# Fitting a nanobody to the helix and strand of a DUF503 protein

This site, on a DUF503 domain-containing protein from an unclassified Candidatus Omnitrophota bacterium, posed a mixed chemical problem. A charged helix lay beside a largely hydrophobic strand and a polar loop, so a binder had to cover greasy surface without stranding charges or backbone polar groups. All structures and binding verdicts here were computed rather than measured.

Target: MFVGCLKADIFIPYSRSLKDKRRVIRRIKHKVRNNFNVSVAEKPSDKWQTCELSFVCVNYAKDFVDKTISSIEKFISLDRDVQLVGIKIDVI

Starting nanobody: QVQLVESGGGLVQVGGSLRLSCVVSGSILTLNLIGWYRQAPGKRREMVADITLSGSTDYAGSVKGRFTISRDNAKKTSYLQMNNVKPEDTGVYYCRLVNGGTYWGQGTQVTVSS

Computed backbone of the complex, before any changes:
């Protein structure tokens, strides 16, 4: 059994408030949940232009975990409202 | 303002090798998703290879095993190593960066001669 964890540091260049950030981050979380079988969590923060999102998946096939993680990274990288500025991947 | 400059194109014989470089400059902190596309005369631009921030790679089926994409984050550069080239590899090779927006280079010509 393998557990994949992706921590993504996200910059939101057009956010001007916590309300703007919440709108953008909710949309991203929704899209990822609709396209991938993962659990998603947002690190609490008062900053309106930055966000740390964590994604966790489990599978008995390591290749499936690796593919899910790389697919989520690519999905976020392609989003027009955010910039992916940091990434950390752990597979246990 | 972000600029992508490709280099390393030219004439190469069938079965030979060529290394393309894409240097990214401007106000950008990371190369989130950087890759290579190509366009032969009269054809649509097609994906060749890309590489993510974490180093995960994807290749078009026609180049798997022959081409290798890599990146050097310190130099803000992507490389495409083209080995065992074939006539169908002829075309203009474009670098693409996606980091909030999409940025393209001007392209570099690769011509494979028999």
């Amino acid at each position: 059994m393998f557990v994949g964890c992706l921590k993504a540091d996200i910059f939101i260049p057009y956010s001007r408030s916590l309300k703007d950030k919440r709108r953008v981050i909710r949309r991203i979380k929704h899209k990822v949940r609709n396209n991938f079988n993962v659990s998603v969590a947002e690190k609490p923060s008062d900053k309106w232009q930055t966000c740390e999102l964590s994604f966790v998946c489990v599978n008995y096939a390591k290749d499936f975990v690796d593919k899910t993680i790389s697919s989520i990274e690519k999905f976020i990288s392609l989003d027009r409202d955010v910039q992916l500025v940091g990434i950390k991947i752990d597979v246990i | 303002q972000v600029q992508l400059v490709e280099s390393g194109g030219g004439l190469v014989q069938v079965g030979g090798s060529l290394r393309l470089s894409c240097v990214v400059s401007g106000s950008i902190l990371t190369l989130n998703l950087i890759g290579w596309y190509r366009q032969a005369p009269g054809k649509r631009r097609e994906m060749v290879a890309d590489i993510t921030l974490s180093g995960s790679t994807d290749y078009a089926g026609s180049v798997k095993g022959r081409f290798t994409i890599s990146r050097d984050n310190a130099k803000k550069t992507s490389y495409l190593q083209m080995n065992n080239v074939k006539p169908e590899d002829t075309g203009v090779y474009y670098c693409r960066l996606v980091n909030g927006g999409t940025y393209w280079g001007q392209g570099t010509q690769v011509t494979v001669s028999s």

Numbering runs sequentially along each chain, without an antibody scheme. Initially, the binder's CDR2 met helix residues Glu73 and Lys74, CDR1 reached strand residues Leu84 and Val85, and CDR3 touched Leu78 and Gln83. Each variant was built on, and compared with, the best design so far, the incumbent. Mutations always refer to the binder.

## N32V/L33Q

In CDR1, Asn32 hydrogen-bonded to the target's Leu84 backbone, and Leu33 packed against its Lys74 and Leu78. Under N32V/L33Q, predicted binding was far worse, with no reliable docking. Valine has no side-chain hydrogen bond to offer, and glutamine may have suited the greasy patch poorly.

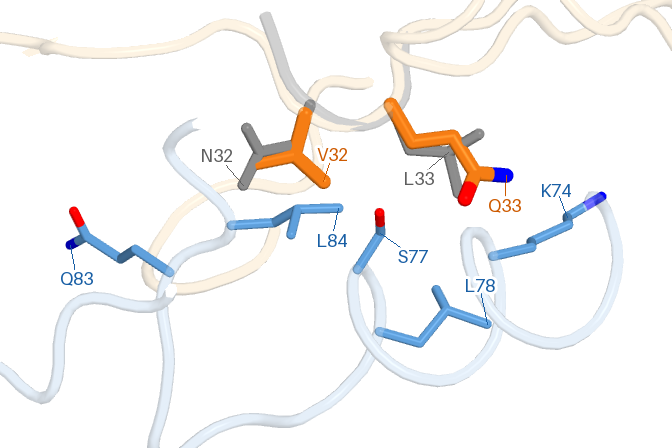
N32V/L33Q (old side chains gray, new orange, target blue) is overlaid on the earlier pose near target Lys74, Leu78 and Leu84. In every panel, a dashed line is a polar contact in that particular model; the description keeps to bonds found in a majority of the models.

## N32E/S54R

Asn32 held the target's Leu84 backbone, while CDR2's Ser54 bonded to target Glu73 through both backbone and hydroxyl. Under N32E/S54R, the modelled interface became far weaker and its geometry uncertain. Either long, charged replacement could have disrupted a close polar fit.

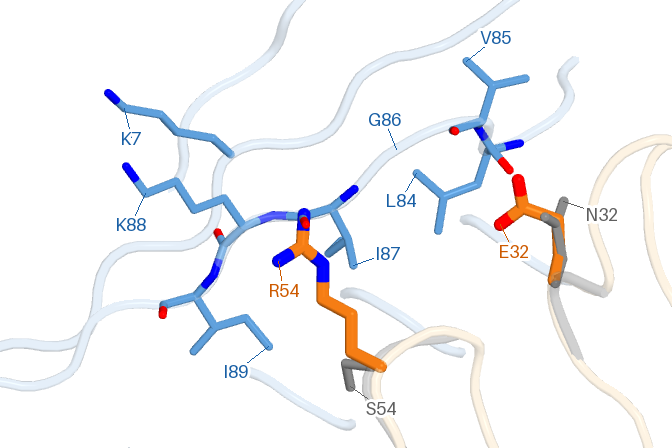
N32E/S54R is superimposed on the earlier pose beside target Leu84, Ile87 and Ile89.

## N32Y/S56T

Let's talk about N32Y/S56T, which replaced the amide bonded to target Leu84 and a CDR2 serine grazing target Ser70. It hurt predicted binding. Tyr32 packed on Leu84 without the hydrogen bond, and Thr56 met Ser70. Binder Thr30 lost its hold on the strand and Leu53 left target Gly86, suggesting that added bulk had shifted the loops.

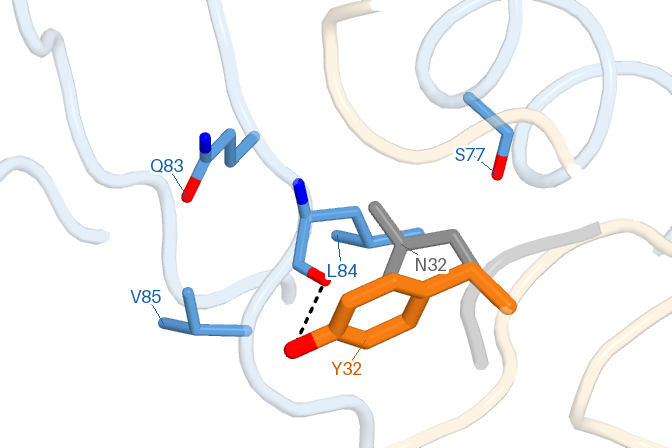
N32Y appears with target Ser77, Gln83, Leu84 and Val85.

## D50S/S54V

CDR2's Asp50 formed a salt bridge with target Lys74, and Ser54 bonded to target Glu73. Per the model, D50S/S54V probably lowered affinity sharply. No dependable pose emerged, plausibly because the pair removed both a charge and a hydroxyl that complemented the helix.

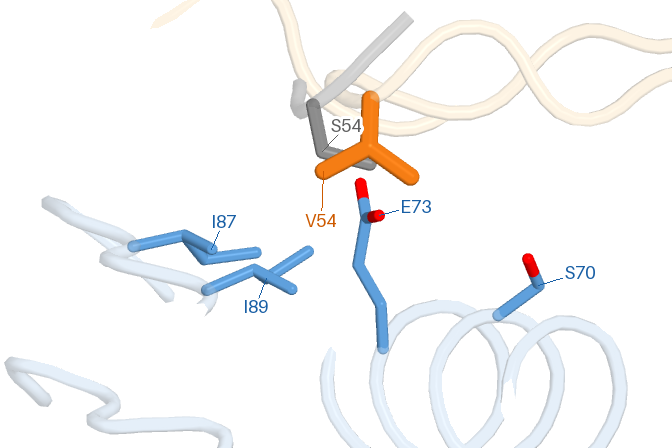
S54V is shown near target Ser70, Glu73, Ile87 and Ile89.

## G100L/G101R

In CDR3, Gly100 only brushed target residues Asp79, Arg80, Val82 and Gln83, and Gly101 had no steady partner. Under G100L/G101R, predicted binding was better, making this the incumbent. Leu100 packed against the target's Pro13, Asp81, Val82 and Gln83, and binder Asn99 gained a hydrogen bond to Gln83. Leucine plausibly filled vacant space, though Arg101, without lasting contacts, might have contributed indirectly.

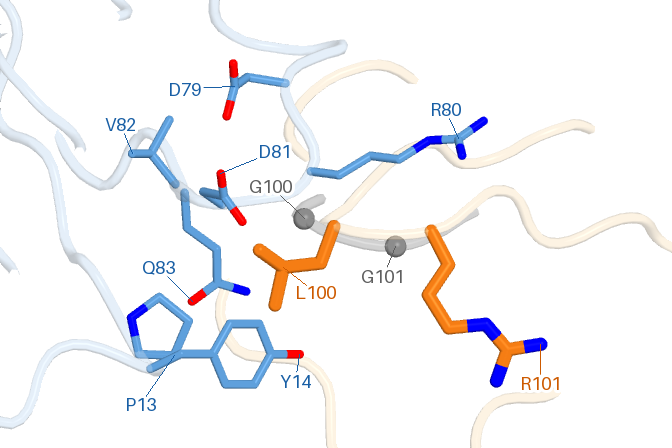
G100L/G101R is drawn with target Pro13, Asp81, Val82 and Gln83.

## L29W/N32H

In the new incumbent, CDR1's Leu29 skimmed target Phe11, Gln83 and Val85, while Asn32 lightly touched target Ser77, Gln83 and Leu84. Under L29W/N32H, the computed interface became weaker. His32 packed on Gln83 and Leu84 and bonded to the Leu84 backbone, while Trp29 remained peripheral. These contacts did not explain the decline.

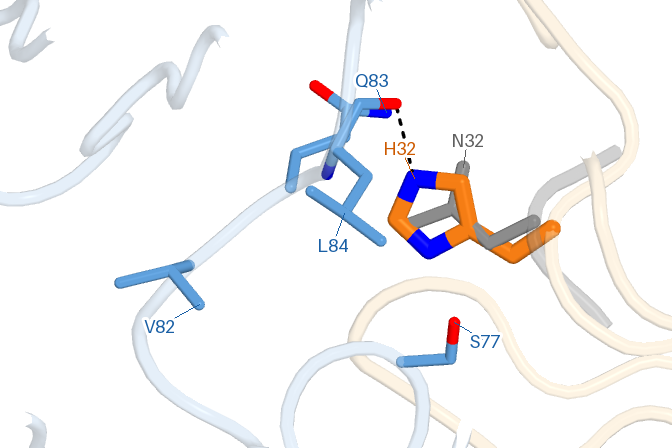
N32H is shown beside target Ser77, Gln83 and Leu84.

## V98S/N99Q

Next consider V98S/N99Q in CDR3, where Val98 rested on target Leu78 and Asn99 bonded to target Gln83. It helped predicted binding and was carried forward. Gln99 kept the bond and packing with Gln83, but Ser98 only grazed Ser77 and Leu78, and binder Thr30 lost its bond to target Leu84. The contacts left the gain unexplained.

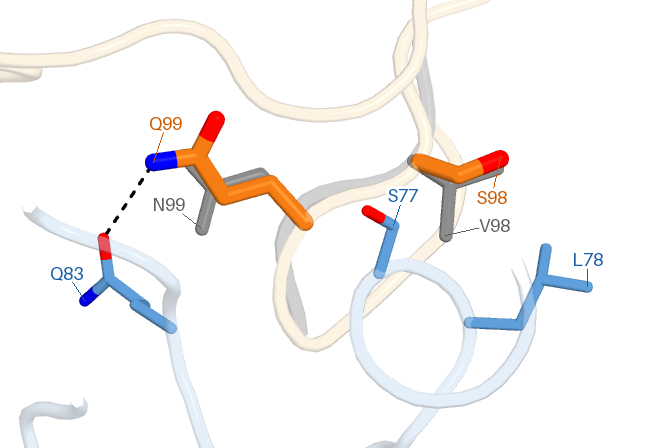
V98S/N99Q appears with target Ser77, Leu78 and Gln83.

## S54Y/R96Q

Ser54 bonded to target Glu73, while CDR3's Arg96 made only glancing contact with target Leu78. The model suggested that S54Y/R96Q greatly lowered affinity, and it found no convincing placement. Tyrosine's ring may have been too large for serine's position, although losing the arginine could also have mattered.

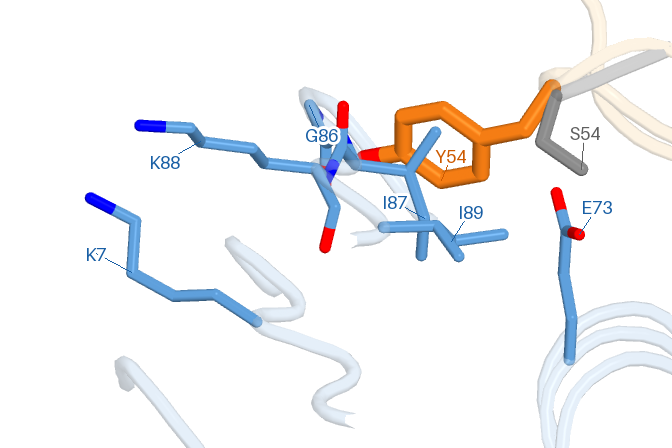
S54Y is laid onto the earlier pose near target Glu73, Ile87 and Ile89.

## T30A/S54T

CDR1's Thr30 now only brushed target Leu84 and Val85, and Ser54 still held target Glu73. Under T30A/S54T, predicted binding was far worse. Yet Thr54 preserved the hydrogen bonds and added packing on Glu73, Ile87 and Ile89. Ala30 grazed Leu84, and binder Leu29 settled against target Phe11. Crowding by threonine's methyl was conceivable, but the contacts offered no clear cause.

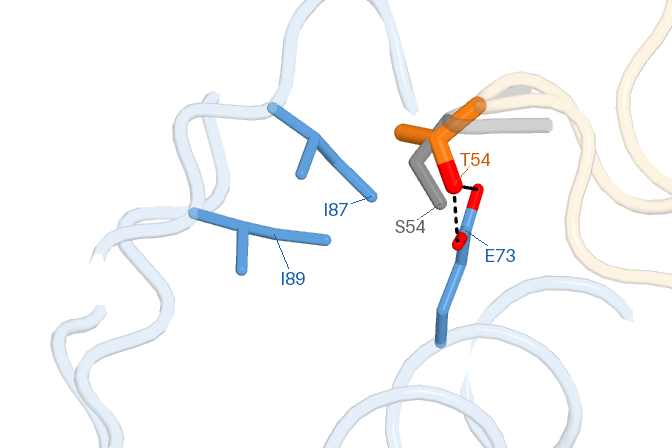
S54T is drawn among target Glu73, Ile87 and Ile89.

## L33F/L100G

Leu33 covered target Lys74 and Leu78, and Leu100 lay against target Pro13 and Asp81 through Gln83. Under L33F/L100G, the modelled interface became much weaker. Phe33 kept leucine's partners and added Ser77, but Gly100 scarcely reached the target. Binder Asn32 lost its Leu84 packing and Gln99 its Gln83 bond. The emptied space at 100 was a likely cost, though phenylalanine may have shared the blame.

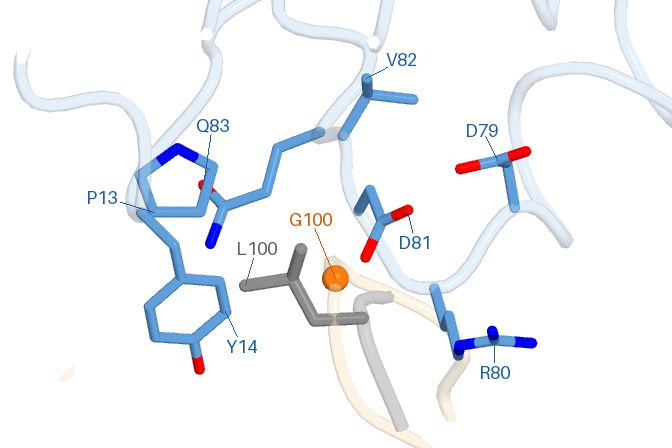
L100G is shown with target Pro13, Asp81, Val82 and Gln83.

## T30I/T102D

Take T30I/T102D: Thr30 skimmed target Leu84 and Val85, and CDR3's Thr102 had no stable contact. The pair helped predicted binding and became the incumbent. Ile30 packed on Val85, while Asp102 formed a salt bridge with target Arg80. Either match could have outweighed the new proximity of binder Arg96 to the like-charged Arg80.

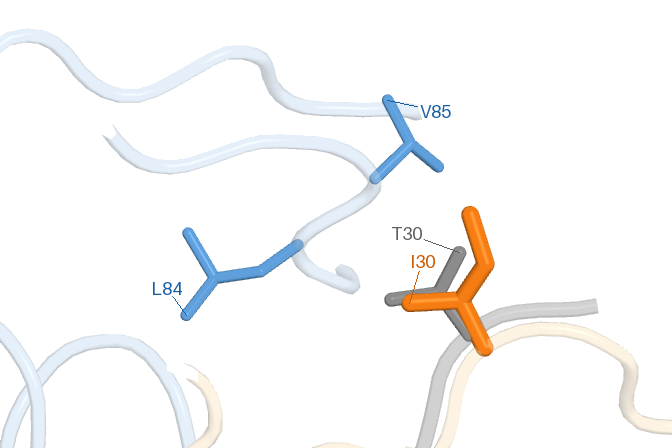
T30I appears beside target Leu84 and Val85.

## Q99N/D102S

Gln99 bonded to target Gln83, and Asp102 paired with target Arg80. Per the model, Q99N/D102S probably lowered affinity. Asn99 still bonded to Gln83 and packed against it, whereas Ser102 had no steady partner. The missing salt bridge seemed the likelier cause, even though binder Arg96 no longer sat close to Arg80.

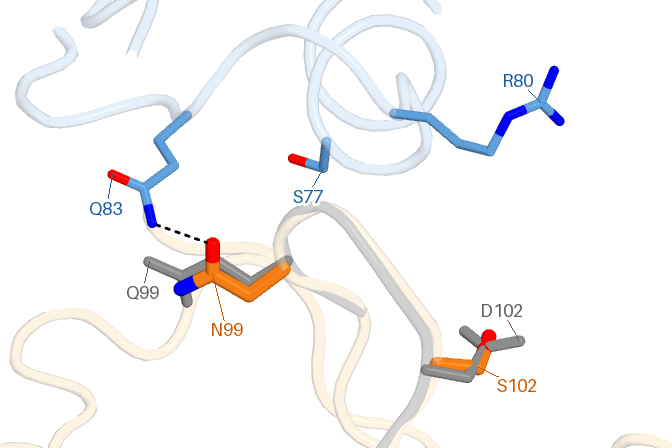
Q99N/D102S is drawn with target Ser77, Arg80 and Gln83.

## L53F/L100Y

CDR2's Leu53 bonded through its backbone to target Glu73, while Leu100 covered target Pro13 and Asp81 through Gln83. Under L53F/L100Y, computed binding was far worse. Phe53 retained the bond and reached Ile87, but Tyr100 packed only on Pro13 and Gln83, and binder Gln99 lost its hydrogen bond. The rigid rings may have seated less well than leucine.

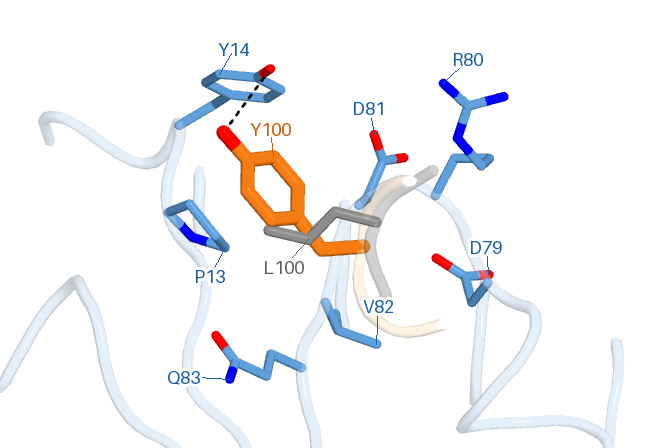
L100Y is shown near target Pro13, Asp81, Val82 and Gln83.

## L53Y/S54F

Leu53 and Ser54 both hydrogen-bonded to target Glu73. Under L53Y/S54F, the predicted interface became far weaker, with no trustworthy pose. Adjacent aromatics may have crowded this turn against the target, and phenylalanine lacked serine's hydroxyl.

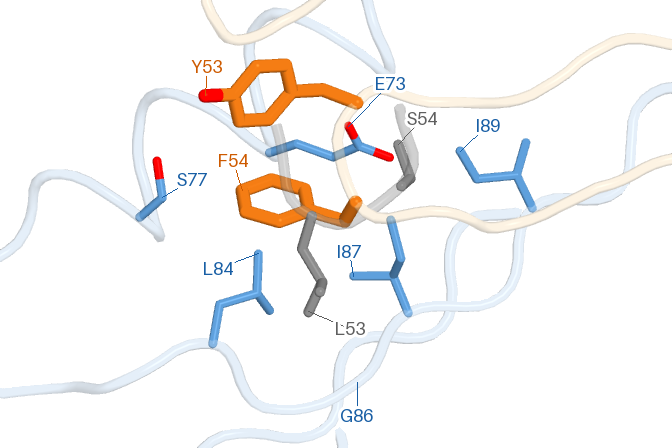
L53Y/S54F appears with target Glu73, Leu84, Ile87 and Ile89.

## S54K/S98T

Now for S54K/S98T, which replaced Ser54 at target Glu73 and Ser98, in loose contact with target Ser77, Leu78 and Arg80. It badly hurt predicted binding. Thr98 packed on Leu78. Lys54 kept only the backbone bond to Glu73 and lay against Ile87 and Ile89, forming no salt bridge. Its charge was probably poorly accommodated there.

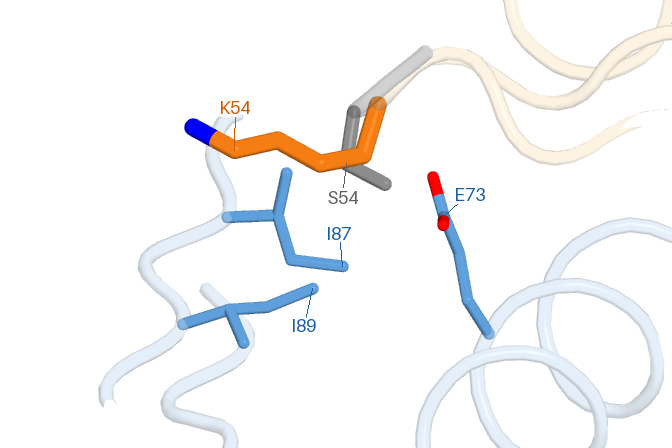
S54K is drawn beside target Glu73, Ile87 and Ile89.

## N32E/D50W

Asn32 bonded to the target's Leu84 backbone, and Asp50 paired with its Lys74. By the model's estimate, N32E/D50W cut affinity steeply, leaving the docking unresolved. Glutamate cannot donate a hydrogen bond as asparagine can, and tryptophan traded a complementary charge for bulk, so either could have been responsible.

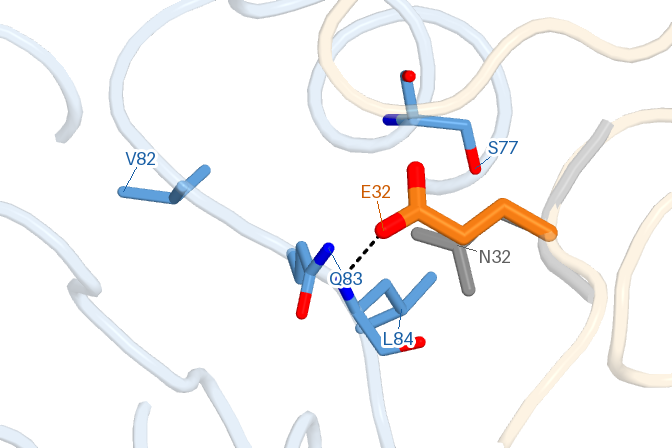
N32E is shown with target Ser77, Gln83 and Leu84.

## T52N/S54H

CDR2's Thr52 and Ser54 both bonded to target Glu73, with Thr52 also packing on Glu73 and Lys74. Under T52N/S54H, predicted binding was far worse, and no credible complex formed. Both replacements can hydrogen-bond, which suggested that size and geometry mattered beyond polarity.

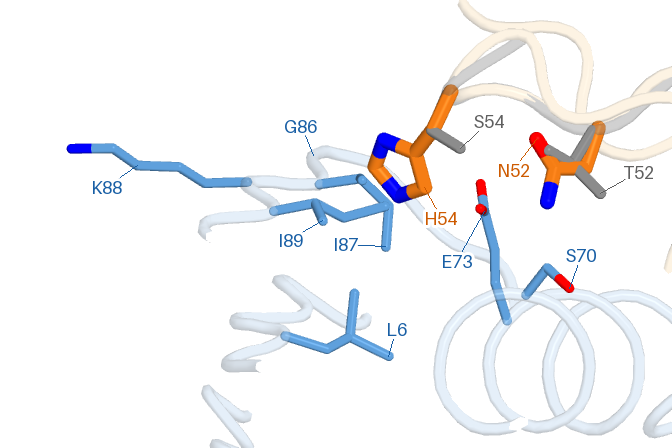
T52N/S54H is overlaid on the earlier pose near target Ser70, Glu73, Ile87 and Ile89.

## S98F/L100F

Ser98 grazed target Ser77, Leu78 and Arg80, while Leu100 packed on target Pro13 and Asp81 through Gln83. Under S98F/L100F, the modelled interface became weaker. Phe100 kept leucine's partners, and Phe98 pressed against the residues serine had grazed. Binder Asp102 lost its Arg80 salt bridge, and Arg96 no longer neighboured that charge, so the added bulk may have rearranged this corner.

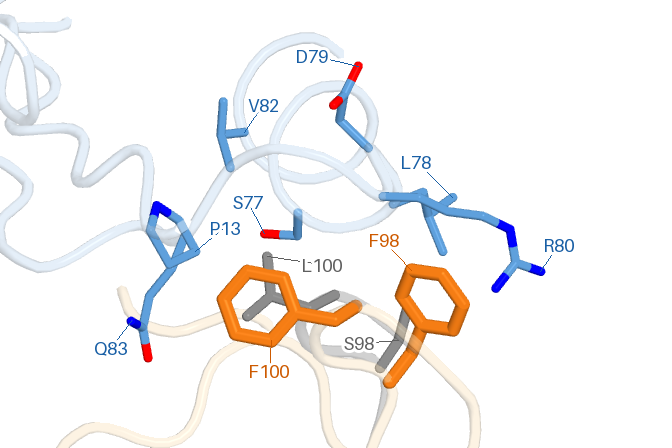
S98F/L100F appears among target Pro13, Leu78, Arg80 and Gln83.

## What this target wants from a binder

The best design carried T30I/V98S/N99Q/G100L/G101R/T102D. It had a confidently modelled interface and was predicted to bind far better than the start.

Best design: QVQLVESGGGLVQVGGSLRLSCVVSGSILILNLIGWYRQAPGKRREMVADITLSGSTDYAGSVKGRFTISRDNAKKTSYLQMNNVKPEDTGVYYCRLSQLRDYWGQGTQVTVSS

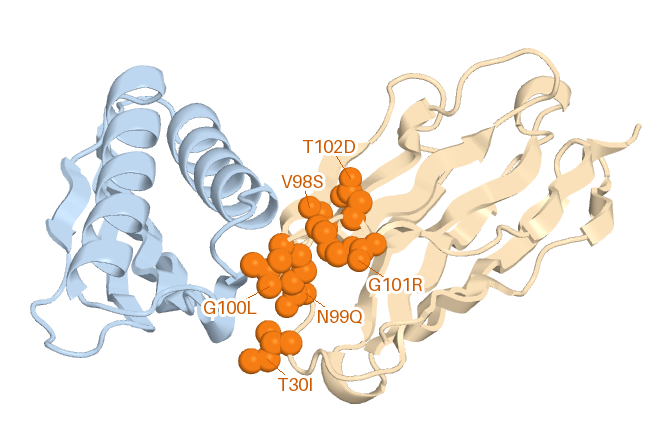
The whole complex shows the target in pale blue and the binder in pale orange, with side chains changed from the start as orange spheres.

Mutations came in pairs, so individual preferences remained inferences. At the helix, the predictions favored small hydroxyl residues, Thr52 and Ser54, beside target Glu73, which also bonded to Leu53's backbone. They favored acidic Asp50 and Asp58 opposite target Lys74, with aliphatic Leu33 over Lys74 and Leu78.

Along the strand and loop, they favored binder Ile30 on Val85, Asn32's amide at the Leu84 backbone and Gln99's amide at Gln83. Leu100 supplied nonpolar bulk against target Pro13 and Val82, and Asp102 a negative charge for target Arg80.

The predictions argued against enlarging binder Ser54, replacing Asn32 or removing the acids at 50 and 102. Every variant that introduced an aromatic ring also fared worse, even when it added contacts.